The target is a bacterial AtuA-like ferredoxin-fold domain-containing protein, possibly a single domain of it.

Target sequence: MRIQLVRIAHARGGDKGDKADLGLFAYDVATYAVLKREVSAERVAAHFAGIAKGKVECFPLDNLLALKFVLHEALDGGAARSLRSDNLGKSLAAGLLRMEIEVPDDFPLRHPGPI

Starting minibinder: DDDEDLEIIKERMKNVLKEIREQKKSGKPKISSEEIKEILKLIKGYADEFADLFEENIDLLLLN

In silico complex, binder last:
């Protein structure tokens, strides 16, 4: 089945200069394995292509069961002028949680959605 | 519940910070320096929400 990340994960963001940092947290090991497989830097880059023009890096933090993403040039001139937000990291975290992935049909869901 | 879910994340952060302290004492590296750096940065972002966790670990979190 196809679900939004919000159904199984928590996300948080922050920004520093022209970069945005996003944390995507799993609640257990089984969910983390799904996130590592399905939420690649390339998919995140495609998901934010209208906003972030720079590269996306992914840092798996296995000991936290979390994936950290760094979105370079997330506030370039076009995005900053048309989509200005003083809480860009917070908005990007919500945007990440809207991303859809494929999970097994009986995979346990923790949160309501879609958002 | 959302509160229970955030508590799961907070408890995992507590355990990882404890493991980082144990690694610094023993000198036996289980977590790479690069992963430690990124973990500490991510946890620091929760200072307002997890104020007690931040205050208990200010030595680790402010050095990075």
């Amino acid at each position: 089945m196809r679900i939004q990340l919000v159904r199984i994960a928590h996300a948080r963001g922050g920004d520093k200069g022209d970069k945005a940092d996003l944390g995507l947290f799993a609640y257990d090991v089984a969910t983390y394995a799904v996130l590592k497989r399905e939420v690649s830097a390339e998919r995140v880059a495609a998901h934010f292509a209208g906003i972030a023009k720079g590269k996306v890096e992914c840092f798996p933090l296995d000991n936290l069961l979390a994936l950290k993403f760094v979105l370079h040039e997330a506030l370039d001139g076009g995005a900053a002028r048309s989509l200005r937000s003083d809480n860009l990291g917070k908005s990007l975290a919500a945007g990440l949680l809207r991303m859809e992935i494929e999970v097994p049909d009986d995979f346990p869901l923790r949160h309501p959605g879609p958002i | 519940d959302d509160d229970e879910d955030l508590e799961i994340i907070k408890e995992r952060m507590k355990n990882v910070l404890k493991e980082i302290r144990e690694q610094k004492k023993s000198g036996k590296p289980k977590i790479s320096s690069e992963e430690i750096k990124e973990i500490l940065k991510l946890i620091k972002g929760y200072a307002d929400e997890f104020a007690d966790l931040f205050e208990e670990n200010i030595d680790l979190l402010l050095l990075n």

All structures and binding changes here are computed predictions, not measurements.

Step 1 gives the binder tyrosine in place of Leu6, tryptophan in place of Glu38 and serine in place of Tyr46. Predicted affinity annotation: decline from the running best, the starting design. The tryptophan, in helix 2, covers target Phe59, Leu61 and Lys68 but forfeits glutamate's salt bridge to Lys68. Both other replacements lose hold of target His10, and the small serine also leaves target Phe25, so lost packing may outweigh the added ring.

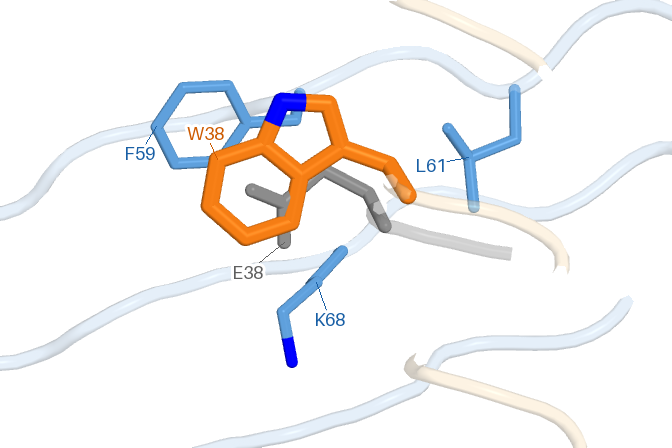
Tryptophan in place of binder Glu38 near target Phe59, Leu61 and Lys68, with the old side chain gray, the new one orange and target residues blue. Only one of the repeated predictions is pictured each time, with dashes for its possible hydrogen bonds; a bond that most other predictions lack is treated as absent in the text.

In step 2, tryptophan in place of binder Arg12, histidine in place of Glu19 and methionine in place of Leu42 produce looser predicted binding than the running best. The tryptophan trades hydrogen bonds to the backbone of target Ala26 and Tyr27 for one to Leu64. Histidine and methionine add contacts, but the binder shifts, and its Asp5 loses target Tyr27, Arg110 and His111. The added bulk may unseat helix 1.

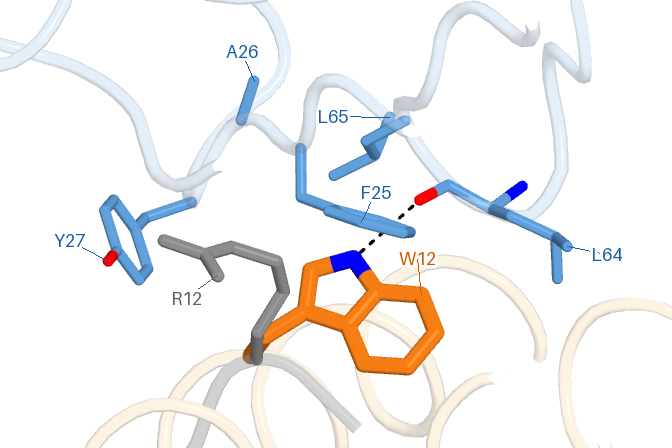
Tryptophan in place of binder Arg12 near target Phe25, Tyr27 and Leu64, with the old binder laid onto the new pose.

Step 3 puts valine in place of both binder Ile9 and Ile31, and glycine in place of Tyr46. Taken together, these appear to disfavor binding in the prediction. Ile9 spans target His10, Phe25 and Tyr27, whereas valine reaches only Phe25. The loop valine merely grazes target Asn63, and glycine makes no lasting contact. Each replacement shrinks a side chain, probably leaving the interface underfilled.

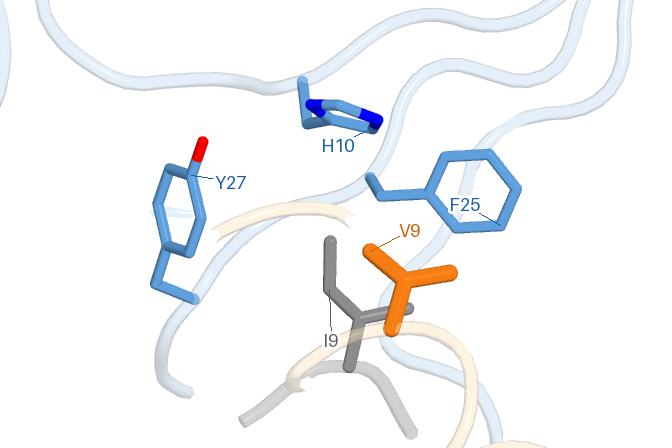
Valine in place of binder Ile9, with target His10, Phe25 and Tyr27.

In step 4, glutamine in place of binder Ile9, methionine in place of Val16 and leucine in place of Ile31 are predicted to disfavor complex formation strongly. No reliable binding arrangement emerges, so the new contacts are unknown. A polar amide may be a poor match for the target rings around position 9, though the other replacements, both at positions facing target Asn63, could contribute.

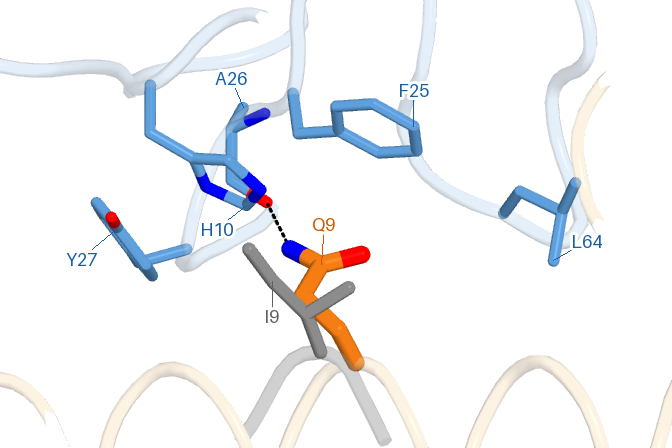
Glutamine in place of binder Ile9 near target His10, Phe25 and Tyr27.

Step 5 brings leucine in place of binder Met13, alanine in place of Glu35 and glutamine in place of Glu38. Predicted affinity, with the running best as reference, decreases. Leucine meets target Leu64 instead of Phe25. Alanine cannot supply Glu35's hydrogen bonds to target Asp62 and Asn63, and glutamine turns the salt bridge with target Lys68 into a hydrogen bond. Any of these could account for the decline.

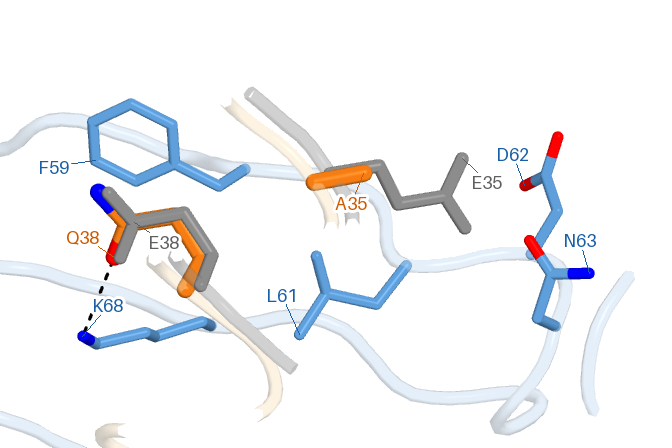
Glutamine and alanine in place of binder Glu38 and Glu35, with target Leu61, Asp62, Asn63 and Lys68.

Step 6, phenylalanine in place of both binder Asp5 and Arg12 with tyrosine in place of Glu38, is predicted to be very unfavorable. The binder cannot be placed with confidence. Salt bridges to target Arg110 and Lys68 and the arginine's backbone hydrogen bonds all give way to large rings, and lost polar pairing cannot be distinguished from crowding.

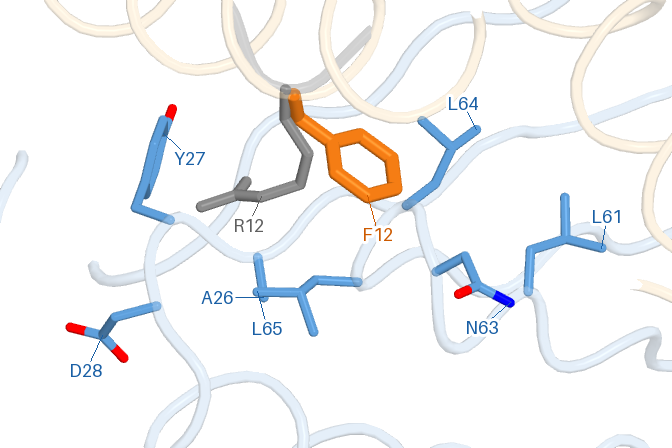
Phenylalanine in place of binder Arg12, laid onto the earlier design's pose near target Ala26, Tyr27, Leu64 and Leu65.

Step 7 has tyrosine in place of binder Glu35, leucine in place of Ile39 and glutamine in place of Glu49. Predicted affinity annotation: decline from the running best. Tyrosine keeps the backbone hydrogen bonds to target Asp62 and Asn63 but loses the other bond to Asn63. Leucine only brushes target Leu61, where isoleucine rests on both Leu61 and Leu64, suggesting that branching matters. Glutamine hydrogen-bonds to target Arg12 without offsetting its charge.

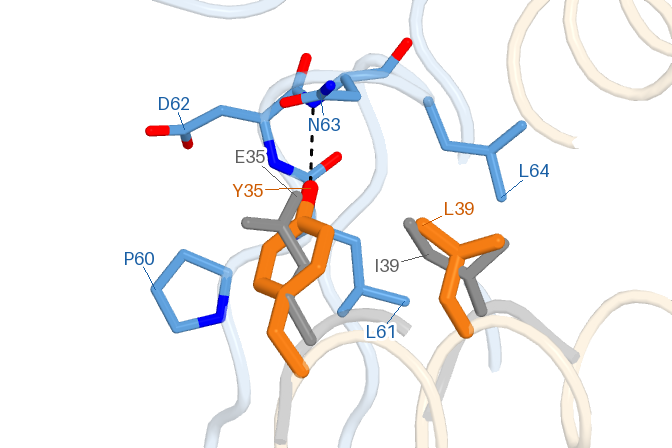
Tyrosine and leucine in place of binder Glu35 and Ile39, with target Leu61, Asp62, Asn63 and Leu64.

In step 8, methionine in place of binder Asp5, histidine in place of Glu38 and methionine in place of Gly45 produce tighter predicted binding than the running best. Met5 gives up polar links to target Arg110 and His111 and lies on His10, Phe25 and Tyr27. His38 covers target Phe59, Leu61 and Lys68 while hydrogen-bonding to the lysine. Met45 retains glycine's backbone bond to target Arg12 and adds a side chain against Arg12, Gly13 and Asp21. The extra packing plausibly repays two lost salt bridges, though no single replacement can be credited. All three carry forward as the running best.

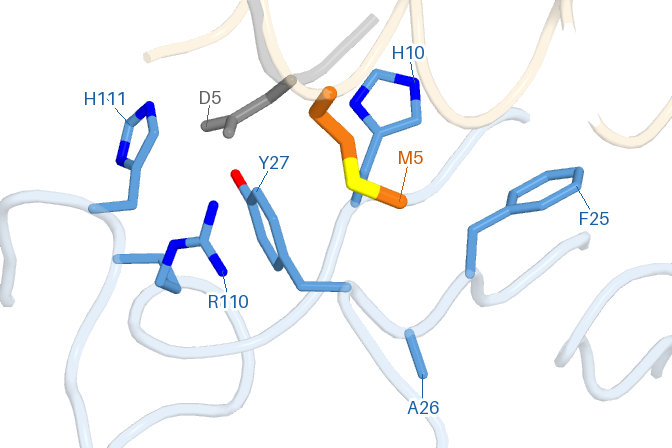
Methionine in place of binder Asp5, with target His10, Phe25, Tyr27, Arg110 and His111.

Step 9 tries histidine in place of binder Leu6, tryptophan in place of Arg12 and phenylalanine in place of Met45. As a set, they appear to disfavor modelled binding. Histidine makes only glancing contact. Phenylalanine extends to target Gly14 but lacks Met45's backbone hydrogen bond, while tryptophan drops the arginine's backbone bonds and touches only target Leu65. Binder Met5 also leaves target His10 and Phe25. The rings may fit less well than the flexible chains they replace.

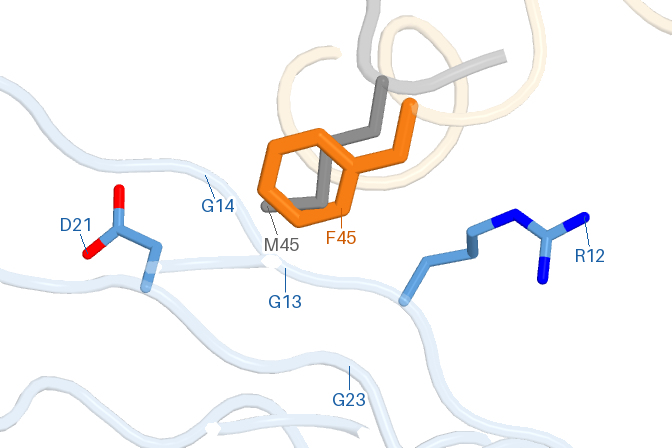
Phenylalanine in place of binder Met45, with target Arg12, Gly13, Gly14 and Asp21.

In step 10, glutamate in place of binder Met5, leucine in place of Arg12 and glycine in place of Met13 likely disfavor complex formation by a wide computed margin. The binder moves on the target. Leucine reaches target Phe25, Leu64 and Leu65, but glutamate scarcely meets Tyr27 and glycine holds no contact. Removing both methionines strips nonpolar surface from helix 1, and glycine may also destabilize that helix.

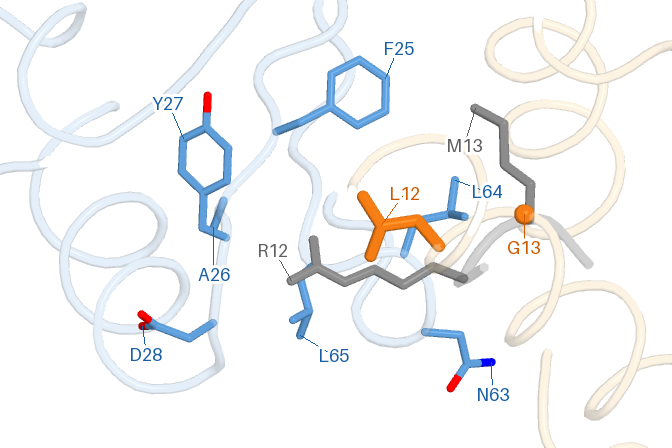
Leucine and glycine in place of binder Arg12 and Met13, with target Phe25, Leu64 and Leu65.

Step 11 introduces leucine in place of binder Ile9, lysine in place of Tyr46 and alanine in place of Glu49. Predicted affinity falls sharply from the running best. Leucine keeps the existing contacts and adds target Tyr27. Lysine preserves the hydrogen bond to target His10 but leaves Phe25 and sets a positive charge beside target Arg12, just as alanine removes a salt bridge there. Repulsion is a plausible cause, even though binder Asp48 now pairs with that arginine.

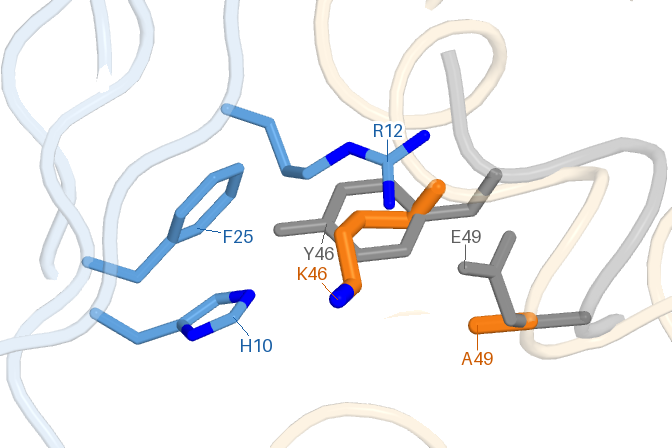
Lysine and alanine in place of binder Tyr46 and Glu49, with target His10, Arg12 and Phe25.

Step 12, glutamine in place of both binder Met5 and Leu42 with valine in place of Ile8, is unfavorable in the prediction. Valine settles on target Tyr27, and Gln5 moves from target His10 and Phe25 toward Arg110 and His111. Gln42 hydrogen-bonds to the backbone of target Gly23 but abandons Phe25 and Leu61. That bond probably does not compensate for uncovering a nonpolar patch.

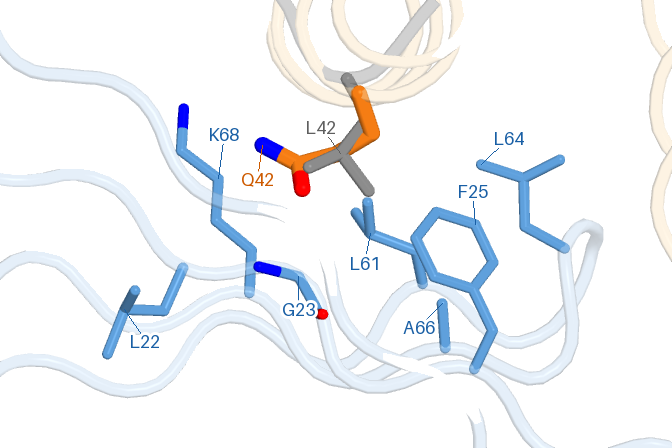
Glutamine in place of binder Leu42, with target Gly23, Phe25, Leu61 and Lys68.

Step 13 uses methionine in place of binder Asp1, valine in place of Ile39 and arginine in place of Lys41. Predicted affinity annotation: no clear departure from the running best, which is retained. The terminal methionine finds target His10. Valine, beta-branched like isoleucine, keeps target Leu61 and Leu64. Arginine pairs with target Asp21 but sits near the positive Lys16 and Lys68, so attraction and repulsion may cancel.

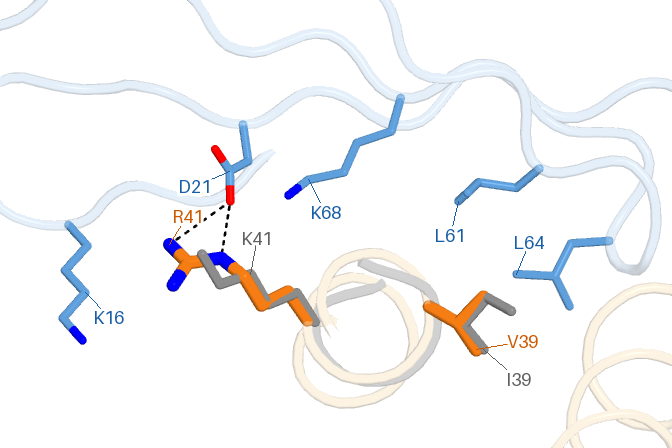
Arginine and valine in place of binder Lys41 and Ile39, with target Lys16, Asp21, Leu61, Leu64 and Lys68.

In step 14, glutamine in place of binder Arg12, glutamate in place of Met13 and phenylalanine in place of Tyr46 produce much looser predicted binding than the running best. Without a dependable model of the complex, contacts cannot explain the result. One suspect is the glutamate, which puts a charge where methionine lies against the nonpolar ring of target Phe25.

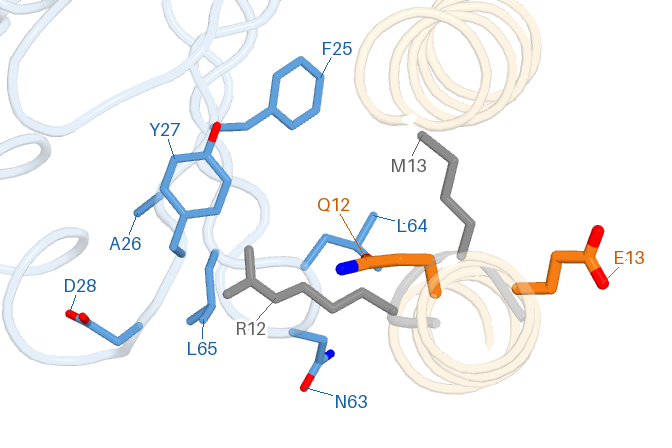
Glutamine and glutamate in place of binder Arg12 and Met13, with target Phe25, Ala26, Tyr27 and Leu64.

Step 15 sets glutamine in place of binder Asp1, tryptophan in place of Glu35 and serine in place of Tyr46. Together they appear to disfavor predicted binding heavily. Positions 1 and 35 make little contact before or after. Serine, however, loses all of tyrosine's contacts with target His10, Arg12 and Phe25, and binder Met45 loses its backbone hydrogen bond. The missing ring is the likeliest explanation.

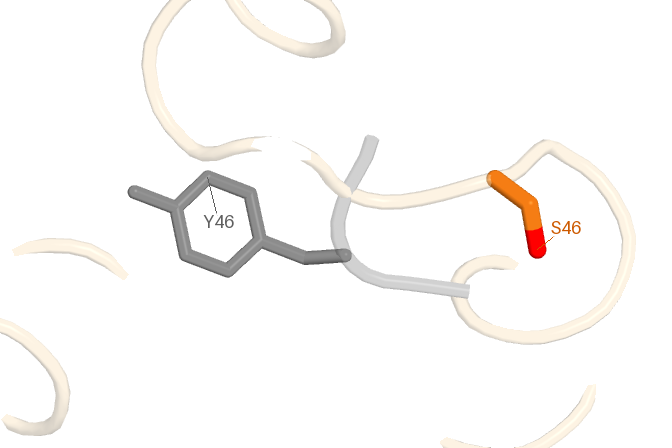
Serine in place of binder Tyr46, with the old binder laid onto the new pose and no target residue near enough to draw.

In step 16, asparagine in place of binder Arg12, phenylalanine in place of Tyr46 and aspartate in place of Glu49 likely favor complex formation, improving the prediction over the running best. Phenylalanine packs against target His10, Arg12 and Phe25 without tyrosine's hydrogen bond, and aspartate maintains the salt bridge to target Arg12. Asparagine only skims target Ala26, Leu64 and Leu65, so the arginine's backbone bonds seem dispensable. The contacts do not clearly explain the gain, but they suggest that Phe46 alone did not cause the decline in step 14. All three replacements are kept.

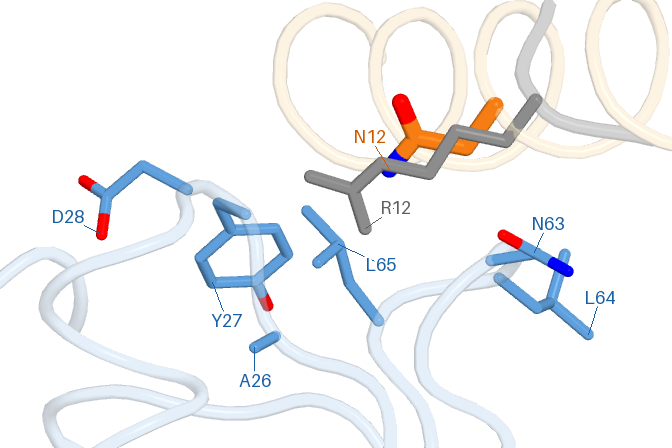
Asparagine in place of binder Arg12, with target Ala26, Leu64 and Leu65.

The best design overall combines steps 8 and 16. It has a confidently modelled interface and is predicted to bind far better than the start.

Final sequence: DDDEMLEIIKENMKNVLKEIREQKKSGKPKISSEEIKHILKLIKMFADDFADLFEENIDLLLLN

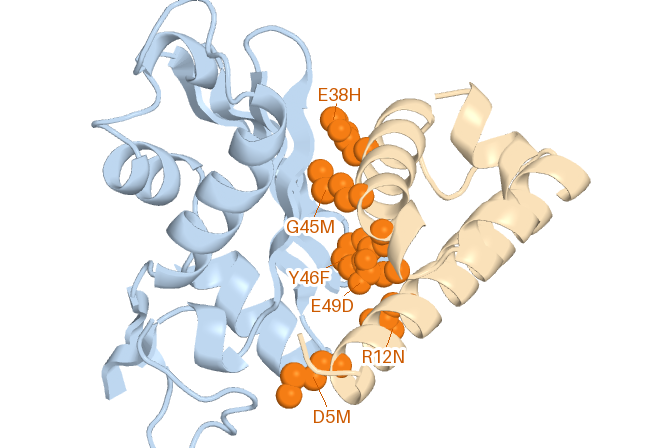
The whole final complex, with the target pale blue, the binder pale orange and side chains that differ from the start as orange spheres.

With every replacement tested in company, the advice for individual positions is inferred. The predictions favor nonpolar coverage of target His10, Phe25, Tyr27, Leu61 and Leu64. On binder helix 1, this comes from Met5, Leu6, Ile8, Ile9 and Met13, with Val16 against target Asn63. On helix 2, they favor a beta-branched residue at 39, leucine at 42, methionine at 45 and an aromatic ring at 46. Histidine at 38 offers both packing and a hydrogen bond to target Lys68, and an acid at 49 complements target Arg12. Binder position 12 accepts a compact asparagine.

The predictions argue against large rings at binder position 12, shrinking 9 or 46, polar or charged side chains at 9, 13 and 42, and positive charge beside target Arg12.